The surface this binder covers is a stretch of strand and loop, with part of a nearby helix, on a bacterial methyltransferase type 11 domain-containing protein. It mixes exposed backbone and hydrophobic side chains with charged residues.

Target sequence: MDVNQDQIWDHYQNEAPHSFSGSDARISYLVNQIPKGARCLNIGVGNGNFEKFAYQKGIDIHSLDPSTRSIENLQTLIEEKAKVGYSQAIPFGDGCFDVVIMSEVLEHLEDEVLIQTYSEVNRVLKLNGKFIGTVPSNEDLLLNTVVSPSDGYVFHRWGHLQSFDLKRLEKELSINFKKILVKELIFVNWRTLNWKGKIISGMKLLTHKLGSSGTGRNLYFVATK

Starting minibinder: MLEELRRRFGMSDEEFEEFKELVRLWEKWAKLDSNLSAKEVERYYRYHAKFRRYMKEYRKLAR

Here is the predicted structure of the unmutated complex.
């Protein structure tokens, strides 16, 4: 039995939405990078909070996701600006967007689809438009594997197929984009932490500044067309 | 222009009909505020995977 990436993706977006519930800091950070009034495409909609925050800020937000259910939920907010589809063949014309967002999506893509996605994102961006996103930093994919109870097939718990480091991501983005910024970040939701969580989170930020490598980190990237 | 692409890529009759449908779906769907039915989306992705190179050339020529 092959692992169906669409089923894994749909499951975590719709059946286990708490898997995305700790993402508000990351989403807020990303929305803050986008000017009011900019035309933006978010690929990989998650629980829809990115679209909600972007909509409230006055961003001209559009969405693409393979999950019919997730897109139907978003259409109550943004109507036909939400489309069911895949990143390797983005259903928009050349040069439509100021910004394309893919946060925690690239690691789910097979090698060929990943290459095609970089090219398609470049195609739909305006000249000087920005591709902005995040991926897990230096993930050891084996640490999160699970076993299918029906046939014993081993696969990644969340369907991750790629592990990125800073050098790999810079190199891959440079093929299609001219200005690349990649940095490692830890996203902290200070509003929901008690005092112990604030101390632990502060220590993670300090070790990040000192170049320490740790679990739970993300690579944040901005690639300009 | 489609007939020229047919000759350039050597498309069979069946391939050319499928490619024409892909182009029709693209022209309908690439607009910012348009959607396809679920069956049309399935056909779009199936034909796009098959004809990706042809579609890239089509978009260059249609500019």
């Amino acid at each position: 039995m092959d692992v169906n990436q669409d089923q894994i993706w749909d499951h975590y977006q719709n059946e286990a939405p708490h898997s995305f519930s700790g993402s508000d800091a990351r989403i807020s950070y990303l929305v803050n990078q986008i000017p009011k009034g900019a035309r933006c495409l978010n690929i990989g909609v998650g629980n829809g909070n990115f679209e909600k925050f972007a909509y409230q800020k006055g961003i001209d937000i559009h969405s693409l996701d393979p999950s019919t259910r997730s897109i139907e939920n978003l259409q109550t907010l943004i109507e036909e600006k939400a489309k069911v589809g895949y990143s390797q063949a983005i259903p928009f014309g050349d040069g439509c967007f100021d910004v394309v967002i893919m946060s925690e999506v690239l690691e789910h893509l097979e090698d060929e689809v990943l290459i095609q996605t970089y090219s398609e994102v470049n195609r739909v961006l305006k000249l000087n438009g920005k591709f902005i996103g995040t991926v897990p930093s230096n993930e050891d994919l084996l640490l999160n594997t699970v076993v299918s109870p029906s046939d014993g097939y081993v696969f990644h718990r969340w369907g991750h197929l790629q592990s990125f480091d800073l050098k790999r991501l810079e190199k891959e983005l440079s093929i299609n984009f001219k200005k690349i910024l990649v940095k490692e970040l830890i996203f902290v939701n200070w509003r929901t932490l008690n005092w112990k969580g604030k101390i632990i989170s502060g220590m993670k930020l300090l070790t990040h500044k000192l170049g320490s490598s740790g679990t739970g980190r993300n690579l944040y990237f901005v690639a300009t067309k | 222009m489609l007939e020229e692409l047919r000759r350039r890529f050597g498309m069979s009759d069946e391939e050319f009909e499928e490619f024409k449908e892909l182009v029709r779906l693209w022209e309908k769907w690439a607009k910012l505020d348009s959607n396809l039915s679920a069956k049309e989306v399935e056909r779009y992705y199936r034909y796009h995977a098959k004809f990706r190179r042809y579609m890239k050339e089509y978009r260059k020529l249609a500019r």

Every structure and outcome here comes from computation, not from an experiment. Each variant makes substitutions in the parent sequence, the best binder design so far, and is compared with it.

## Positions 30, 32 and 45

What happens with Ala30Gly, Leu32Tyr and Tyr45Phe together? The modelled interface deteriorates sharply, and the binder has no reliable placement. In the parent, Ala30 of helix 2 touches target Phe92, loop residue Leu32 nestles against target Arg39, Phe92, Cys96 and Phe97, and Tyr45 of helix 3 hydrogen-bonds to the backbone of target Tyr86 and Ala89. Lost packing, crowding or the missing hydroxyl could each be responsible.

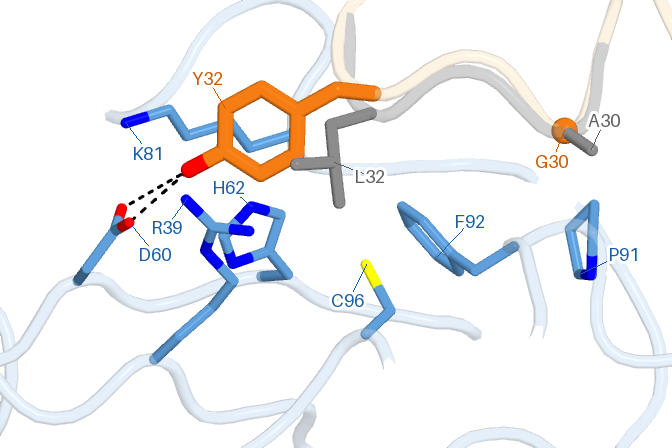
Leu32Tyr and Ala30Gly, old side chains gray and new orange, with target residues including Arg39, Phe92 and Cys96 in blue. These views use one predicted model apiece and draw its polar contacts as dashes; the text follows the consensus of the predictions, so the two can differ.

## Position 34

What does Ser34Gly do in the loop? It is predicted to improve binding and enters the parent sequence. Ser34's backbone hydrogen-bonds to target Lys83, whereas glycine only grazes target Glu80 and Lys83. The contacts do not explain the gain, though glycine's flexibility may ease the turn.

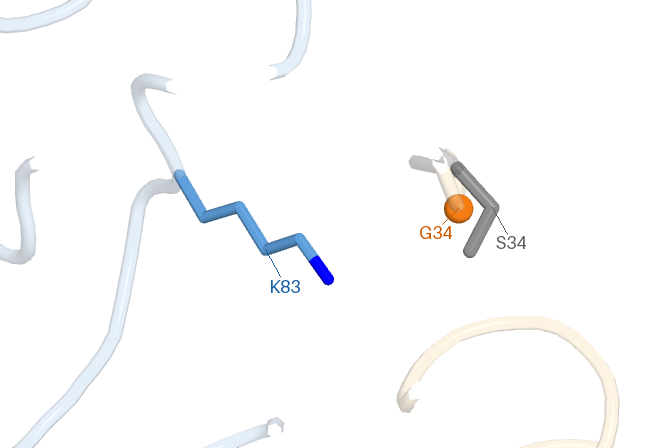
Ser34Gly beside target Lys83.

## Positions 29, 41 and 59

How do Trp29Glu, Val41Arg and Arg59Tyr fare? The predicted effect is strongly negative, leaving no dependable model of the complex. Trp29, in helix 2, lies against target Lys83, Val84 and Pro91, and Val41, in helix 3, skims Val84. Charges probably suit this largely nonpolar patch poorly, while tyrosine cannot reproduce Arg59's salt bridge with target Glu120.

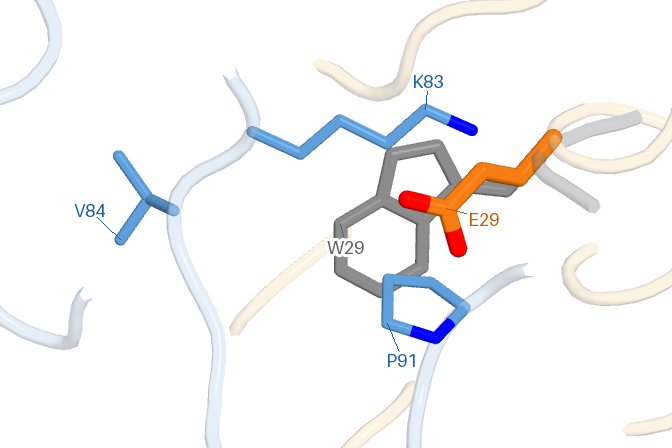
Trp29Glu, overlaid on the parent's pose, with target Lys83, Val84 and Pro91.

## Positions 31, 32 and 45

And Lys31Tyr, Leu32Arg and Tyr45Phe? This variant is predicted to bind far more weakly, with its position unresolved. Loop residue Lys31 reaches target Lys83 through its backbone, a bond tyrosine could in principle keep. Likelier culprits are an arginine placed near target Arg39 and, again, the removal of Tyr45's hydroxyl.

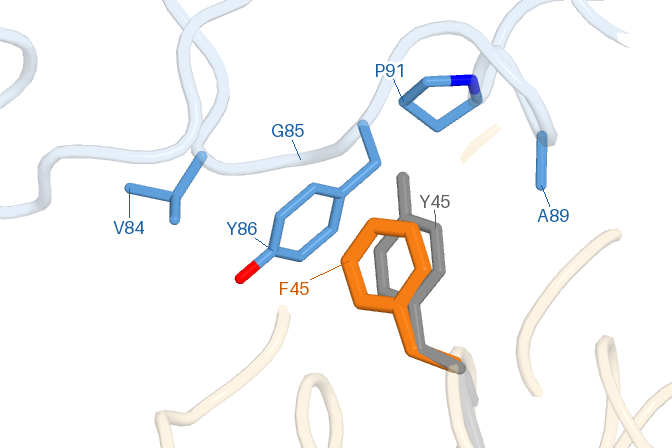
Tyr45Phe, overlaid on the parent's pose, with target Gly85, Tyr86 and Ala89.

## Positions 35 and 48

What comes of Asn35Ser with His48Tyr? The modelled interface holds about level, so the parent stays. The shorter serine loosens the loop's contact with target Glu80, and tyrosine in helix 3 rests against target Ala89 just as histidine does.

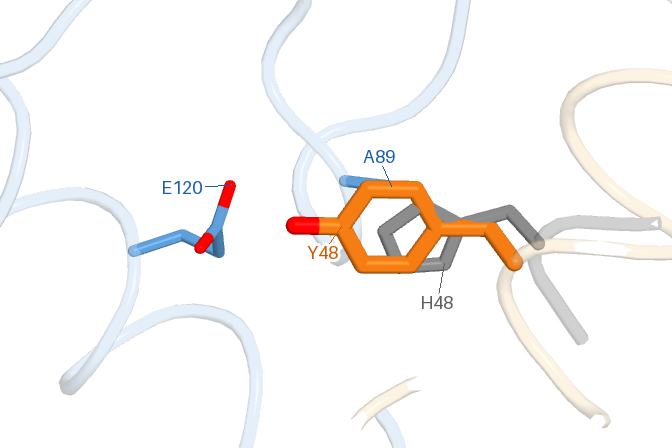
His48Tyr with target Ala89 and Glu120.

## Positions 30, 41 and 45

Where do Ala30Met, Val41His and Tyr45Leu lead? They are predicted to impair binding severely, and no trustworthy arrangement emerges. Leucine lacks both the ring that Tyr45 lays across target Gly85, Tyr86 and Ala89 and its hydrogen-bonding hydroxyl. Methionine and histidine may also crowd target Phe92 and Val84, respectively.

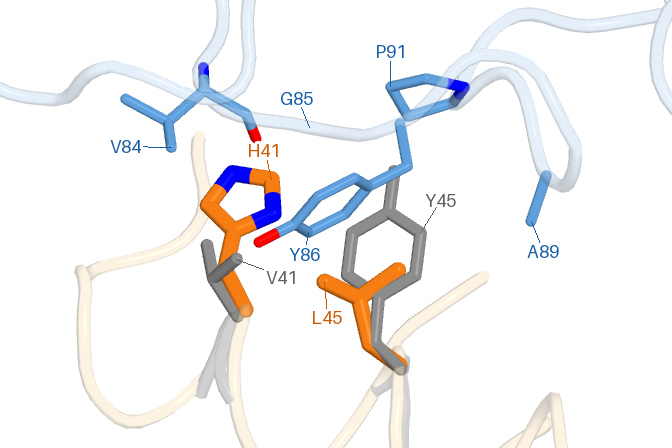
Tyr45Leu and Val41His, overlaid on the parent's pose, with target Val84, Tyr86 and Ala89.

## Position 59

What about Arg59Ala alone? The modelled interface deteriorates drastically, and the binder's placement becomes uncertain. Arg59, late in helix 3, pairs with target Glu120 and leans against target Arg123 despite their shared charge. Alanine offers neither charge nor reach, and this isolated substitution suggests that one or both matter greatly.

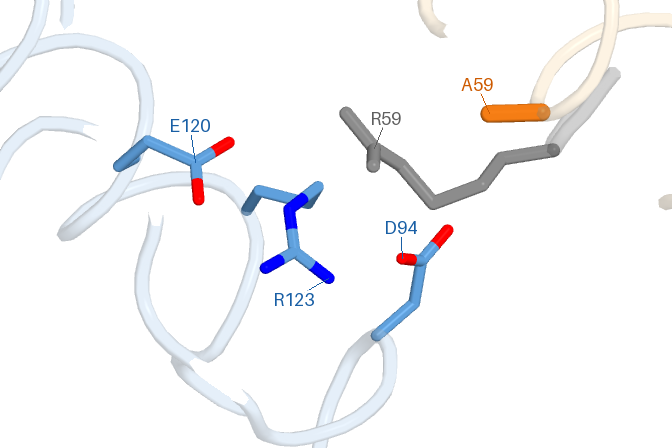
Arg59Ala with target Asp94, Glu120 and Arg123.

## Positions 29 and 48

How does Trp29Tyr do alongside His48Tyr? The variant is predicted to bind much more tightly and becomes the parent. Tyr29 keeps tryptophan's contacts with target Lys83 and Pro91 but trades packing against target Val84 for a hydrogen bond to its backbone. Binder Val41 now meets Val84, binder Trp26 leaves target Phe92, and Tyr48 keeps the contact with target Ala89. Since His48Tyr appeared earlier in a neutral variant, Tyr29 is the likelier contributor, though it is never tested alone.

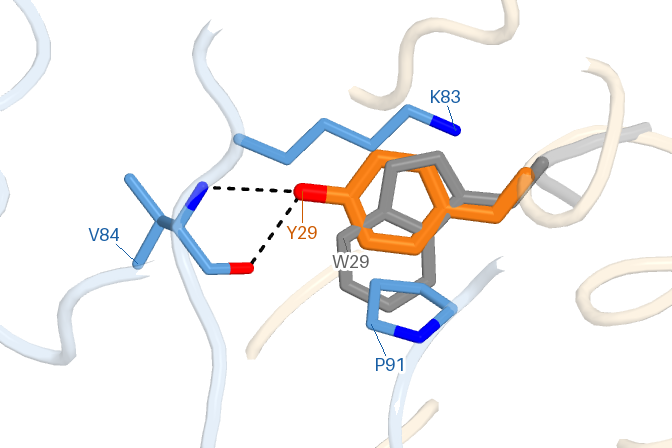
Trp29Tyr with target Lys83, Val84 and Pro91.

## Positions 29 and 48 again

What follows from Tyr29His and Tyr48Phe? The predicted effect is large and negative. Both new rings keep their predecessors' contacts, including the bond from position 29 to target Val84's backbone, so local contacts do not explain it. However, binder Trp26 and Ala30 both lose hold of target Gly93, which suggests that helix 2 sits differently.

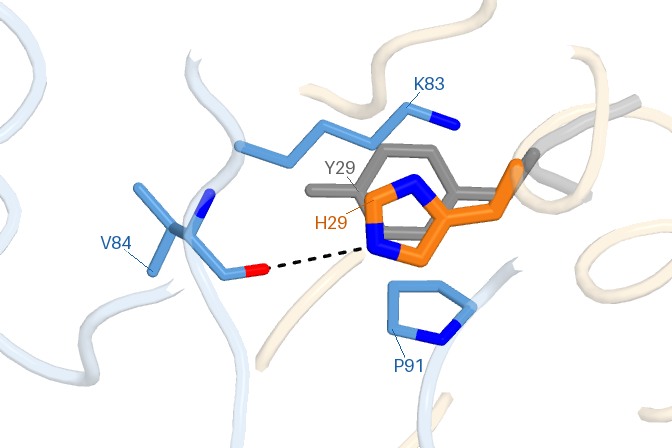
Tyr29His with target Lys83, Val84 and Pro91.

## Positions 29 and 32

Now suppose Tyr29His comes with Leu32Ile? Again the modelled interface deteriorates greatly. Leucine reaches target Arg39, His62, Phe92 and Cys96, while isoleucine, branching nearer the backbone, touches only Phe92. The same contacts with target Gly93 disappear, hinting that the shared, smaller His29 disturbs helix 2.

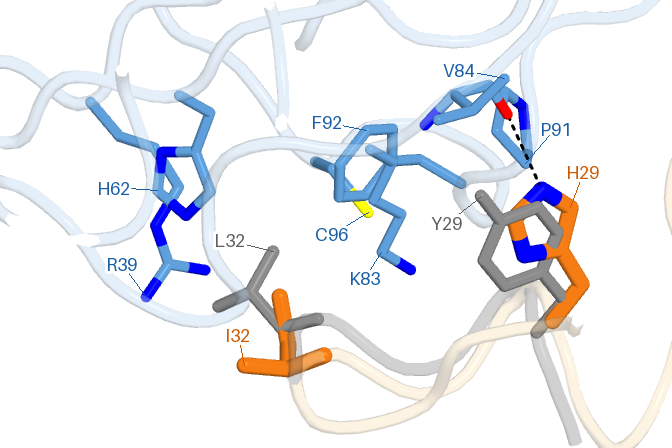
Leu32Ile and Tyr29His with target residues including Arg39, Val84, Phe92 and Cys96.

## Positions 29, 30 and 52

What is the effect of Tyr29Thr, Ala30Asp and Arg52Leu? Binding is predicted to be much weaker, with no credible docking. Threonine removes the ring against target Pro91, and aspartate brings charge beside target Phe92. In helix 3, leucine cannot make Arg52's hydrogen bonds to target Gln116 and the backbone of target Gln88. Any of these could contribute.

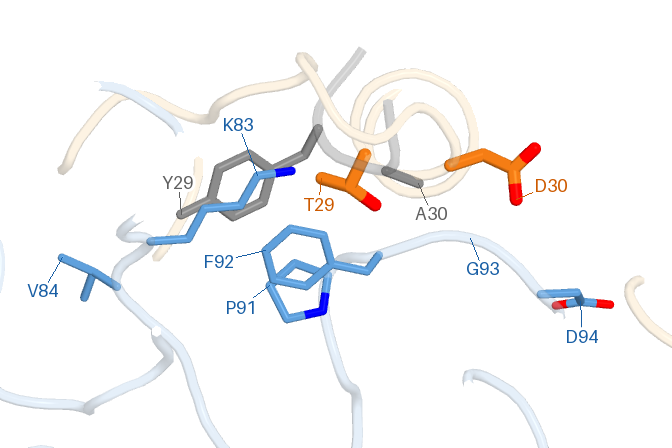
Tyr29Thr and Ala30Asp with target residues including Val84, Pro91, Phe92 and Asp94.

## Positions 29, 34 and 52

How about Tyr29Phe, Gly34Ala and Arg52Asn? They are predicted to impair binding heavily. Phe29 keeps its packing but cannot hydrogen-bond to target Val84, and the short Asn52 loses target Gln88 and scarcely reaches Gln116. Binder Val41 and Arg59 also lose packing. New hydrogen bonds, from Ala34's backbone to target Lys83 and from binder Asn35 to target Ala82's backbone, apparently do not compensate.

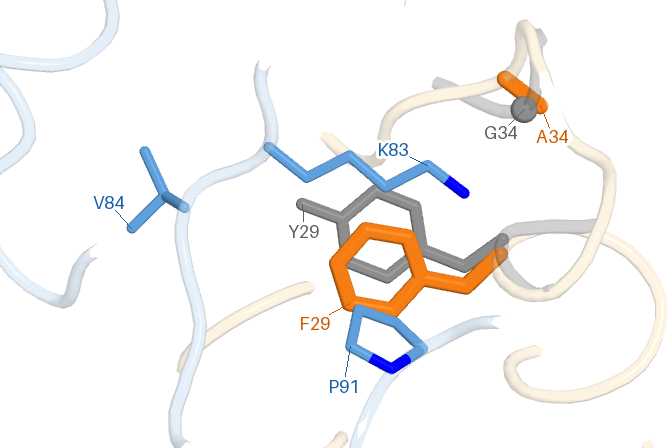
Tyr29Phe and Gly34Ala with target Lys83, Val84 and Pro91.

## Position 38

What does Ala38Lys change? Predicted binding is essentially unchanged, and the parent is kept. Neither side chain makes lasting contact with the target from this part of helix 3, so the added charge probably faces solvent.

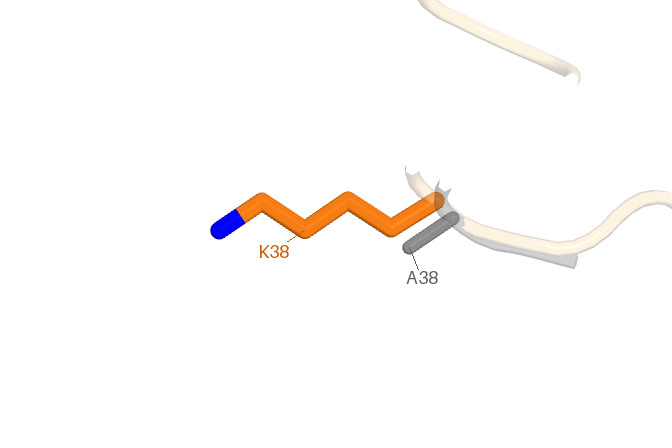
Ala38Lys, with no target residue near enough to draw.

## Position 18

And Glu18Leu, in helix 2? The predicted effect is about neutral, and it is not adopted. Neither residue steadily touches the target. Elsewhere, binder Gly34 gains a bond to target Lys83, while Ala30's backbone bond, Val41's packing and Arg59's salt bridge with target Glu120 drop out. That bridge alone may therefore not explain Arg59's importance.

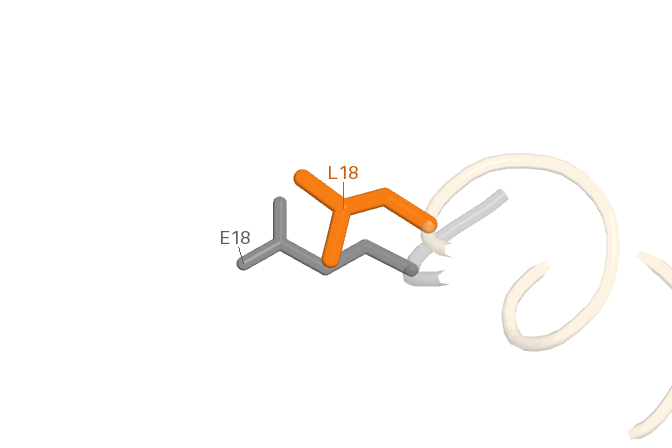
Glu18Leu, with no target residue close enough to show.

## Positions 33, 35 and 44

What do Asp33Glu, Asn35Ser and Tyr44Phe produce? The modelled interface improves, and all three join the parent sequence. In the loop, Asp33 only brushes target Glu80, whereas the longer Glu33 lies against target Lys81, albeit near the like charges of Glu79 and Glu80. Ser35 gains a faint touch on target Glu80. In helix 3, Phe44 settles against target Pro91, which tyrosine only skims, while binder Trp26 loses target Gly93. Added packing plausibly helps, but no substitution can be credited alone.

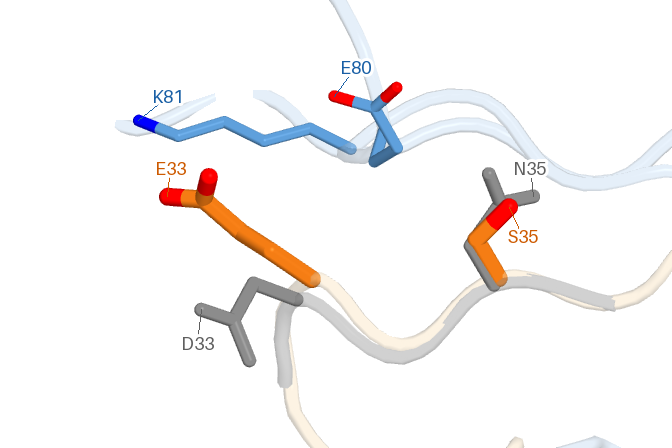
Asp33Glu and Asn35Ser with target Glu80 and Lys81.

## Positions 29, 34 and 45

What results from Tyr29His, Gly34Arg and Tyr45Glu? The variant is predicted to bind far more weakly and cannot be placed with confidence. Histidine shrinks the ring against target Pro91, arginine brings positive charge near target Lys83, and glutamate replaces the ring covering target Gly85, Tyr86 and Ala89. Their separate effects are unknown.

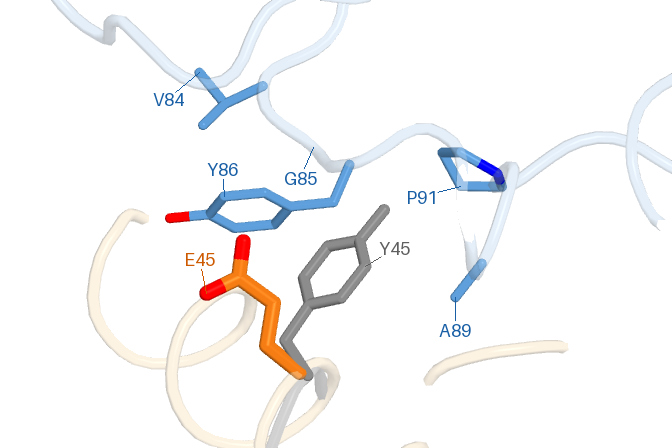
Tyr45Glu, overlaid on the parent's pose, with target Gly85, Tyr86 and Ala89.

## What the target asks for

The best design carries Trp29Tyr, Asp33Glu, Ser34Gly, Asn35Ser, Tyr44Phe and His48Tyr. Its interface is confidently modelled, and it is predicted to bind much more tightly than the starting sequence.

Final sequence: MLEELRRRFGMSDEEFEEFKELVRLWEKYAKLEGSLSAKEVERFYRYYAKFRRYMKEYRKLAR

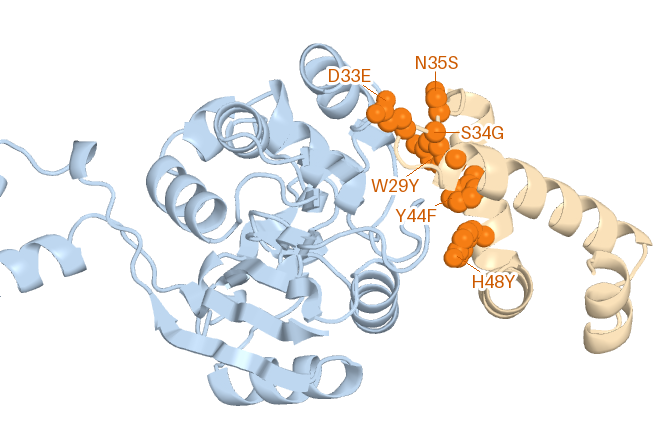
The final complex, target pale blue and binder pale orange, with side chains that differ from the start as orange spheres.

The predictions favor binder tyrosines at 29 and 45, whose rings cover the target while their hydroxyls bond to its backbone at Val84, Tyr86 and Ala89. They favor small Ala30 and hydrophobic Leu32 beside target Phe92, with Val41, Phe44 and Tyr48 against target Val84, Pro91 and Ala89, respectively. Long, charged Arg52 reaches target Gln88 and Gln116, and Arg59 forms salt bridges with target Asp94 and Glu120.

The clearest evidence, from single substitutions, supports Gly34 and Arg59, while binder positions 18 and 38 appear tolerant. Combined substitutions argue, less certainly, against histidine at 29, charges at 29, 30, 32, 41 or 45, removing Tyr45's hydroxyl, and shortening Arg52.